# Side-chain changes in a nanobody against a GRAM domain-containing protein

The target is a GRAM domain-containing protein from Actinomycetes.

Target sequence: MPHPHGATHTSAGNLVTDPASGLEKLLAYQPLQALTGLYGKISLGGHIHVTPNELAFIPHSLNATHTELHIPLDHITGLRPHRRLAAALLTVTTQTGHEFNLVSWKRQAIIDAVNQARSTPRS

Starting nanobody, numbered sequentially rather than by an antibody scheme: QVQLQESGGGLVQAGGSLRLSCAASGTIFKIYSMGWYRQAPGKEREFVATIENSGTTNYADSVKGRFTISRDNAKNTVYLQMNSLKPEDTAVYYCAVPLIIRGKIRIGDLYWGQGTQVTVSS

Co-folded model of the target and the binder:
Amino acid sequence: MPHPHGATHTSAGNLVTDPASGLEKLLAYQPLQALTGLYGKISLGGHIHVTPNELAFIPHSLNATHTELHIPLDHITGLRPHRRLAAALLTVTTQTGHEFNLVSWKRQAIIDAVNQARSTPRS
Amino acid sequence: QVQLQESGGGLVQAGGSLRLSCAASGTIFKIYSMGWYRQAPGKEREFVATIENSGTTNYADSVKGRFTISRDNAKNTVYLQMNSLKPEDTAVYYCAVPLIIRGKIRIGDLYWGQGTQVTVSS
């Protein structure tokens, strides 16, 4: 298991996010997306990492339109597992009011890793 | 570069309404989430509402049911309809967007507008 940056959890997953490029917008607004409940969104494949300081999503693909997401643990206000159709979702809420939806088969492990990291007092 | 222009602030009586606007301009900015934040005198800046490009919204508990965020994607403009205003809503209201730096988004790193004053008298 790779832990180059002190990660305590690493697993494959997806980030359901807003499109950031013209291609992503084309994919997000295809009629089929309305049937899946994901209209207006993309599902970006990658890895979910938990470190002592953050929850991160690192996309599989390297290009200018795929963005790493880094959420400091002290900005997380909620971790809510739920389902949409067949997808197992983990909704991450943050102090800035942004919400992020991860698709993961390891939602409880992610929650446990975040909670374990946050058990250390922070300023 | 991105520029954010807030407007619609002013003085209003308690119980009244205001509608704020935030127009985003710029040629290369990817706008997929916009938010409103406020800072009352002597207090830290706090979250009010966000809206994603898809229309998904989120609100601070203190404004739920009274404020409504919306967007016009054709105009790159976000609105905040503020109803049932209270004196504690008095603040400078800022719109903001997430920064994307070297292909990374770090939550907490926002690009801010200049702000618009909202004053609610009792």

All structures and changes in binding described here come from prediction, not from measurement.

## Step 1: p.Tyr32Val and p.Ile107Thr

The starting nanobody serves as the reference. Its Tyr32, in CDR1, has no consistent target contact. Its Ile107, in CDR3, lies against target Leu69, Ile71, Thr94 and Phe100 and forms a backbone hydrogen bond with His70.

The variant is inferior by the score and is set aside. No reliable binding geometry emerges. A smaller, polar threonine probably suits this hydrophobic patch poorly, although the change at 32 may also contribute.

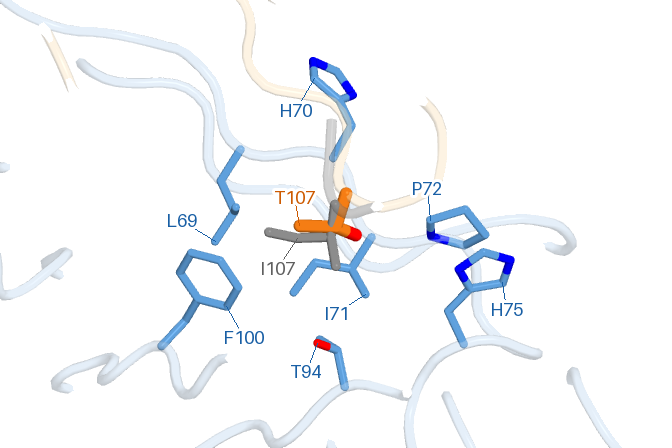
The site of p.Ile107Thr with target Leu69, Ile71, Thr94 and Phe100, showing the old side chain in gray, the new in orange and target residues in blue. Here and below, any dashes link polar atoms that lie close in one sampled model; the description keeps to bonds found in a majority of the models.

## Step 2: p.Lys30Ile

Binder Lys30, in CDR1, makes no lasting contact with the target.

Predicted binding is essentially unchanged, and the reference stays. Isoleucine finds no partner either, suggesting that neither charge nor hydrophobic bulk matters much here.

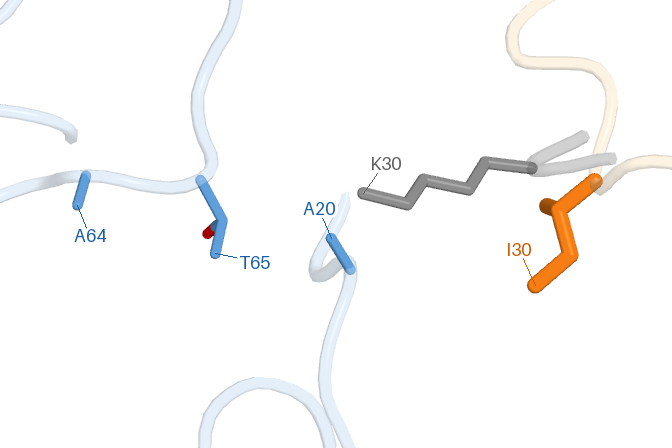
The p.Lys30Ile mutation with target Ala20, Ala64 and Thr65.

## Step 3: p.Tyr32Asn and p.Gly108Asp

Binder Tyr32 lacks a regular partner, while Gly108 in CDR3 only grazes target His75 and Thr96.

The calculation strongly disfavors the pair, which is dropped. The complex cannot be modelled with confidence. Aspartate may crowd the interface or restrict a backbone that needs glycine, and losing the ring at 32 may alter CDR1.

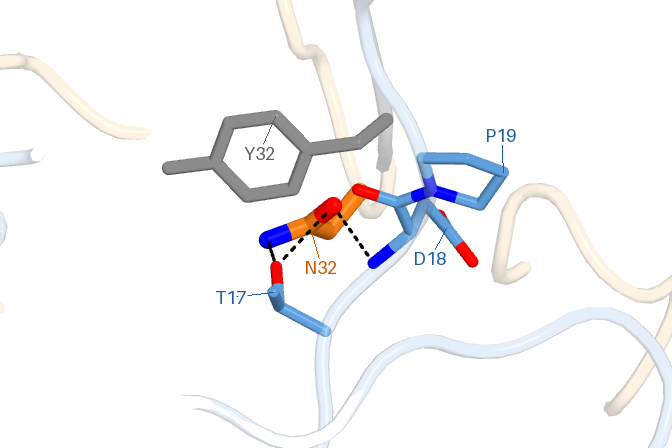
The p.Tyr32Asn mutation with target Thr17, Asp18 and Pro19.

## Step 4: p.Ser54Asn, p.Gly103Gln and p.Ile107His

Binder Ser54, in CDR2, hydrogen-bonds to target Lys41. In CDR3, Gly103 pairs its backbone with target Glu68, and Ile107 covers the patch around target Ile71.

Predicted binding is greatly reduced, so the reference stands. The variant has no dependable placement. A polar histidine ring plausibly fits the patch badly, but the mutations cannot be judged separately.

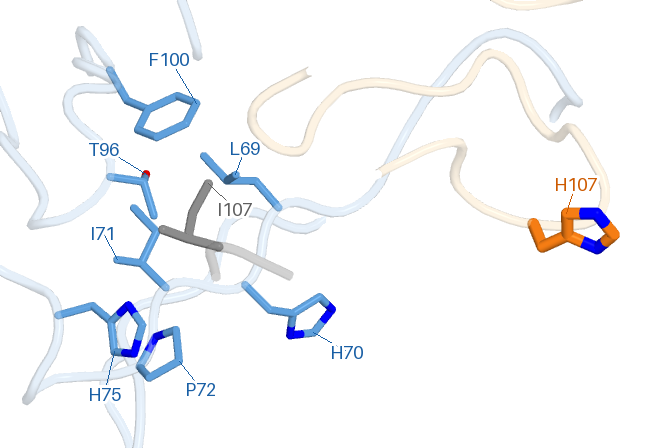
The p.Ile107His mutation, overlaid on the reference pose, with target Leu69, His70, Ile71 and Phe100.

## Step 5: p.Lys30Pro and p.Ser33Gly

Both positions lie in CDR1, where Lys30 has no stable partner and Ser33 hydrogen-bonds to target His98.

This variant is superior by the score and becomes the reference. Pro30 stays clear of the target and Gly33 only brushes His98, but binder Tyr32 now rests against target Leu69. A reshaped loop may compensate for the lost hydrogen bond, though neither mutation can be credited alone.

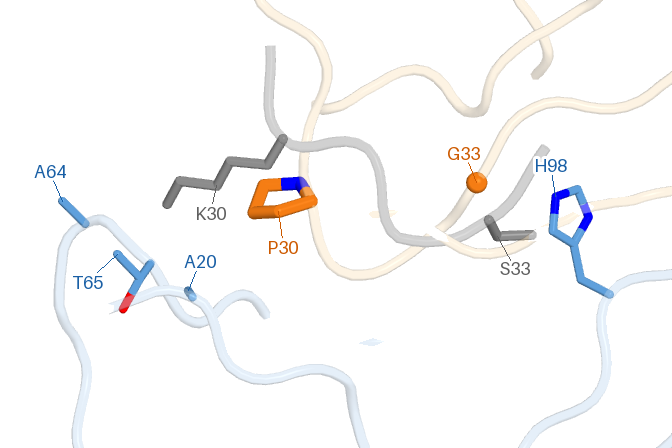
The p.Ser33Gly and p.Lys30Pro mutations with target Ala20, Ala64, Thr65 and His98.

## Step 6: p.Phe29Leu, p.Tyr32His and p.Ser54Lys

Binder Phe29 has no persistent target contact, Tyr32 lies against target Leu69 and Phe100, and Ser54 hydrogen-bonds to target Asp18 and Lys41.

The combination is far inferior by the score and is discarded. Its position on the target is uncertain. Histidine offers less hydrophobic surface than tyrosine, the new lysine could repel target Lys41, and Phe29 may support CDR1 from within.

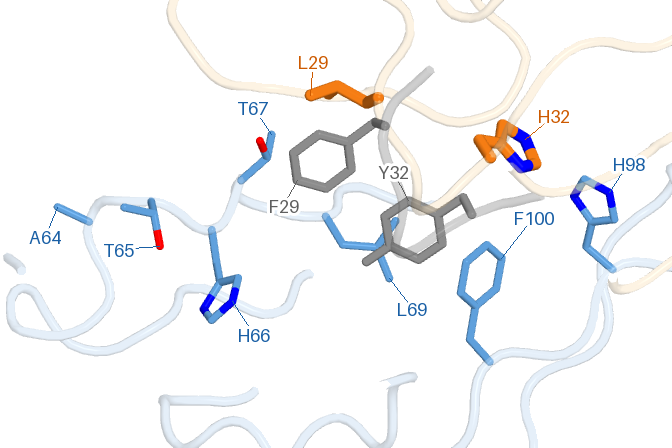
The p.Tyr32His and p.Phe29Leu mutations with target Thr67, Leu69, His98 and Phe100.

## Step 7: p.Pro98Leu

Binder Pro98, near the start of CDR3, sits against target His98.

Predicted binding is improved, and Leu98 enters the reference. Leucine keeps that contact, while binder Ile105 gains target Leu69 and Ile107 gains His75. Binder Tyr32 leaves Leu69, Glu52 loses its salt bridge to target Lys41, and Asn53 loses its backbone hydrogen bond to target Asp18. Removing proline's constraint may let CDR3 settle more closely, outweighing these losses.

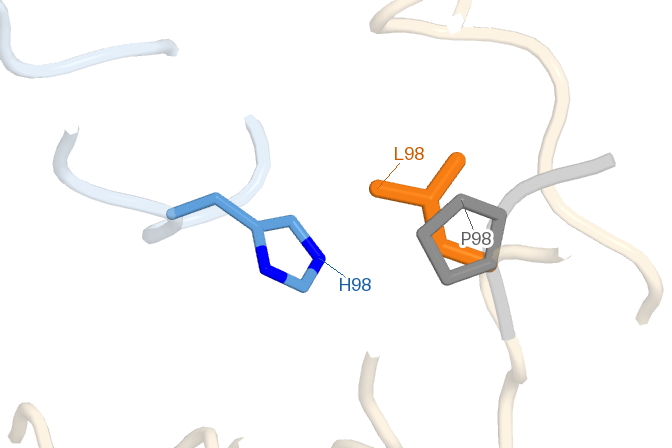
The p.Pro98Leu mutation with target His98.

## Step 8: p.Asn58Asp, p.Ile105Phe and p.Ile107Thr

Binder Asn58, in CDR2, hydrogen-bonds to the backbone of target Gly97. Ile105 contacts target Thr67 and Leu69 and pairs its backbone with Glu68 and His70. Binder Ile107 nestles among target Ile71, His75, Thr94, His98 and Phe100.

Predicted binding is sharply reduced, and none of the mutations is kept. No convincing complex forms. Thr107 is again a suspect, but phenylalanine may be too bulky at 105, and aspartate cannot donate a hydrogen bond as asparagine does.

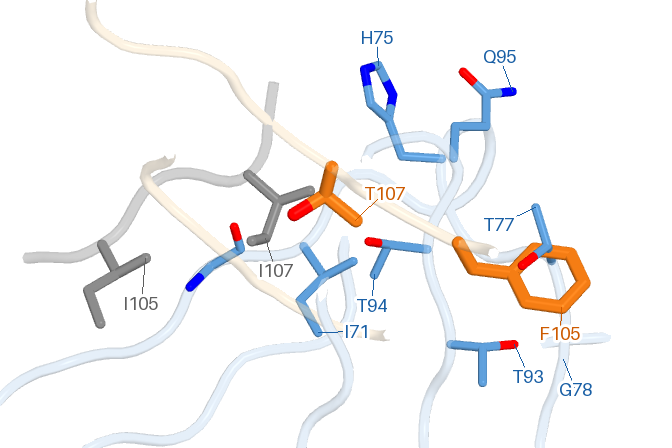
The p.Ile107Thr and p.Ile105Phe mutations, overlaid on the reference pose, with target His70, Ile71, His75 and Thr94.

## Step 9: p.Ser54Pro

Binder Ser54 now rests against target Asp18.

The calculation disfavors proline, so serine remains. Pro54 makes only glancing contact with Asp18, perhaps because its ring constrains the CDR2 turn.

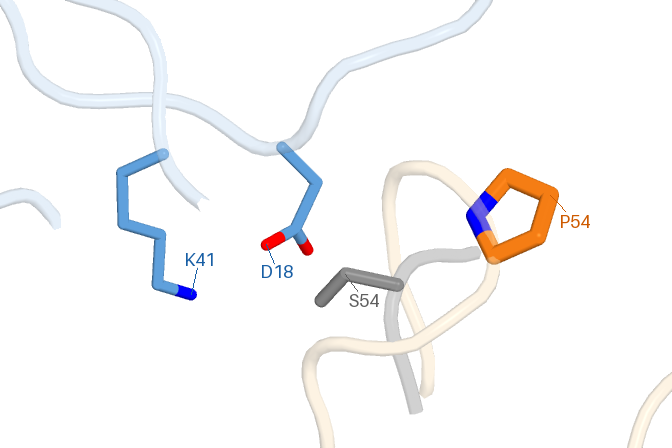
The p.Ser54Pro mutation with target Asp18 and Lys41.

## Step 10: p.Tyr32Phe, p.Gly33Ser and p.Ser54Phe

Binder Tyr32 contacts target Phe100, Gly33 skims target His98, and Ser54 lies against target Asp18.

The calculation strongly favors this variant, making it the reference. Phe32 keeps the Phe100 contact, the restored Ser33 touches and hydrogen-bonds to His98, and Phe54 spans Asp18 and Ala20. Binder Thr56 gains hydrogen bonds to target Asp18 and Lys41, while Asn58 loses its bond to target Gly97. Broader coverage of the Asp18 loop and the recovered His98 bond may both help, but their shares are unknown.

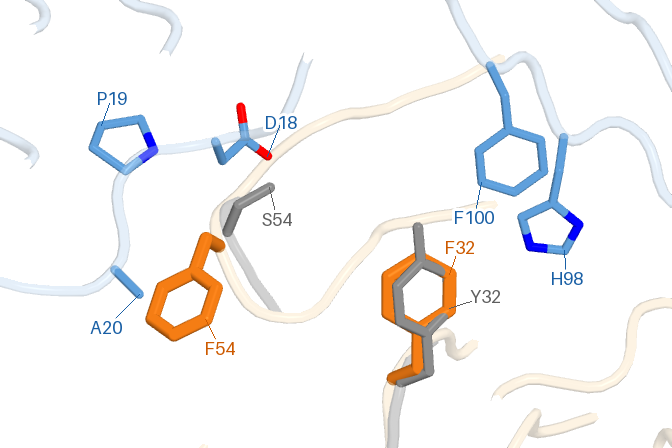
The p.Ser54Phe and p.Tyr32Phe mutations, with the old binder overlaid on the new pose, beside target Asp18, Ala20 and Phe100.

## Step 11: p.Phe32Leu

Binder Phe32 lies against target Phe100.

Leucine is markedly inferior by the score, and Phe32 stays. Leu32 holds no consistent contact. Binder Ser33 and Thr50 lose their packing against target His98, and Thr56 loses its backbone bond to target Asp18, although Asn58 regains its bond to Gly97. Hydrophobicity alone seems insufficient: the reach and flat face of a phenyl ring probably matter.

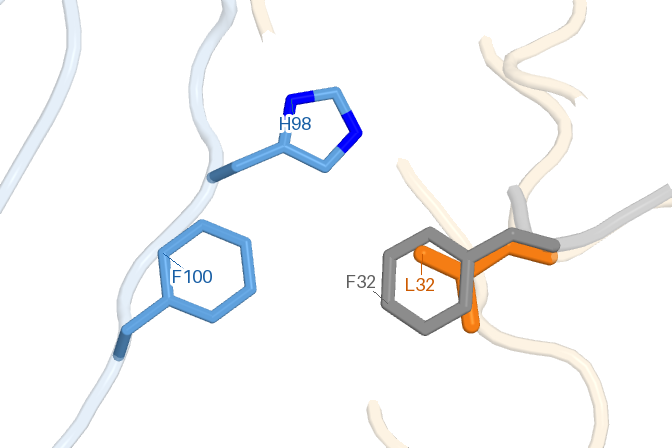
The p.Phe32Leu mutation with target His98 and Phe100.

## Step 12: p.Lys104Tyr

Binder Lys104, in CDR3, lies across target Glu68 and His70.

Predicted binding is reduced, and lysine is retained. Tyrosine touches the same residues, so the contacts do not explain the result. Positive charge near Glu68 may help, as the salt bridge between these residues in the starting design suggests.

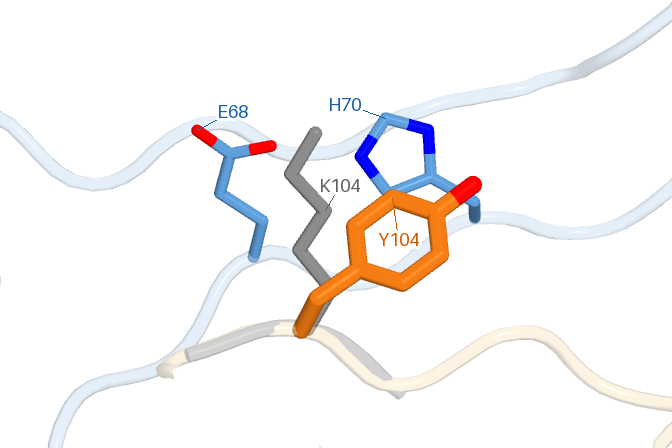
The p.Lys104Tyr mutation with target Glu68 and His70.

## Step 13: p.Ser33Arg

Binder Ser33 sits against target His98 and hydrogen-bonds to it.

Arginine is heavily disfavored by the calculation and is not adopted. It keeps those interactions and adds a hydrogen bond to target Thr96, but binder Phe32 loses target Phe100. The long side chain probably displaces its aromatic neighbor, at a cost the extra bond cannot repay.

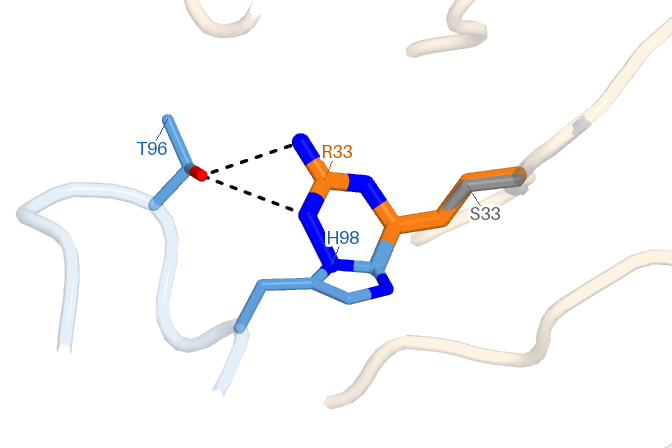
The p.Ser33Arg mutation with target Thr96 and His98.

## Step 14: p.Ser33Pro

The same binder serine, hydrogen-bonded to target His98, is replaced again.

Predicted binding is greatly reduced, leaving the reference as it is. The variant cannot be placed reliably. Since glycine was tolerated here, the missing hydroxyl is an unlikely sole cause; proline more plausibly distorts the backbone beside Phe32.

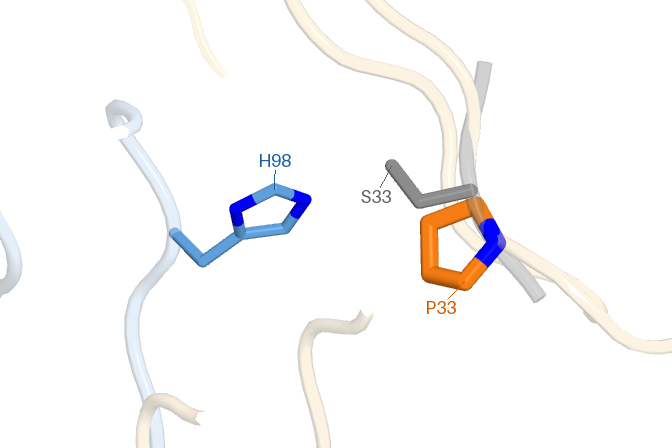
The p.Ser33Pro mutation, overlaid on the reference pose, with target His98.

## Step 15: p.Asn58Pro, p.Leu98Asn and p.Ile105Glu

Binder Asn58 lightly touches target Gly97, His98 and Glu99, and binder Leu98 grazes target His98. Ile105 rests on target Leu69 and pairs its backbone with Glu68 and His70.

By the score the variant is far inferior, and it is set aside. No trustworthy geometry results. Glutamate would put negative charge beside target Leu69 and Glu68, though either accompanying mutation could also disturb the binder.

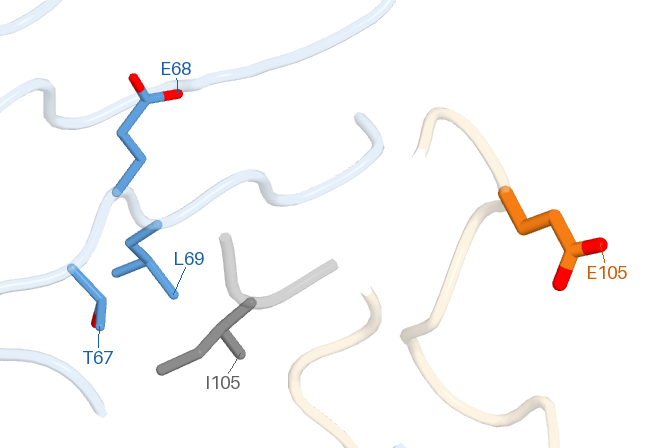
The p.Ile105Glu mutation, overlaid on the reference pose, with target Thr67, Glu68 and Leu69.

## Step 16: p.Ile105Pro and p.Ile107Glu

Binder Ile105 and Ile107 hydrogen-bond through their backbones to the target strand at Glu68 and His70. Both touch target Leu69, and Ile107 also reaches Ile71, Thr94, His98 and Phe100.

The pair is strongly disfavored by the calculation, and the reference holds. The binding arrangement is unresolved. Proline lacks the amide hydrogen used in strand pairing, and glutamate would bring charge into a hydrophobic patch; either could suffice.

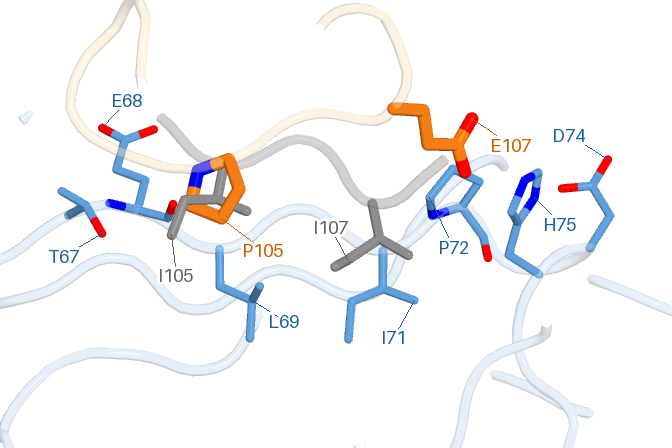
The p.Ile107Glu and p.Ile105Pro mutations, overlaid on the reference pose, with target Glu68, Leu69 and Ile71.

## The resulting design and the target's preferences

The best design is that of step 10, with a confidently modelled interface and predicted binding greatly improved over the start. It carries p.Lys30Pro, p.Tyr32Phe, p.Ser54Phe and p.Pro98Leu.

Final sequence: QVQLQESGGGLVQAGGSLRLSCAASGTIFPIFSMGWYRQAPGKEREFVATIENFGTTNYADSVKGRFTISRDNAKNTVYLQMNSLKPEDTAVYYCAVLLIIRGKIRIGDLYWGQGTQVTVSS

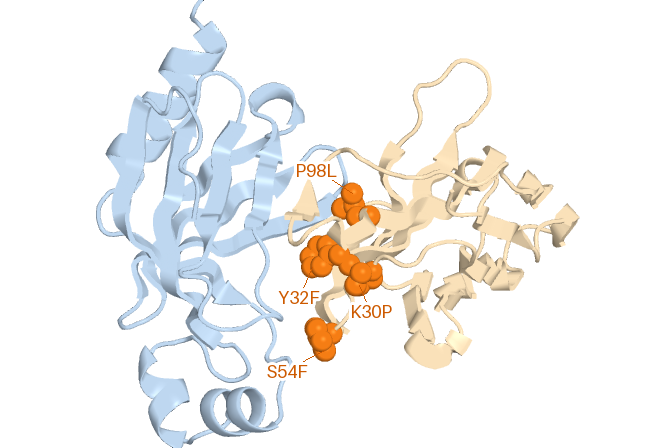
The final complex, with the target pale blue, the binder pale orange and side chains that differ from the start as orange spheres.

The predictions favor a CDR3 whose backbone at 103, 105 and 107 pairs with the target strand at Glu68 and His70. They favor isoleucine at 105 and 107 against the patch around target Leu69, Ile71 and Phe100, although these positions were changed only alongside others. Lysine is preferred to tyrosine at binder 104, and leucine to proline at binder 98.

In CDR1, the favored arrangement is phenylalanine or tyrosine at 32 facing target Phe100, with a small residue at 33 beside target His98. In CDR2, the best model has Phe54 covering target Asp18 and Ala20, with Thr56 hydrogen-bonded to Asp18 and Lys41. Framework Tyr37 and Phe47, never varied, rest on target Thr96.

The calculations advise against leucine at binder 32, arginine or proline at 33, and proline at 54. Less directly, they also argue against polar or charged side chains at 105 and 107 and proline within the paired strand.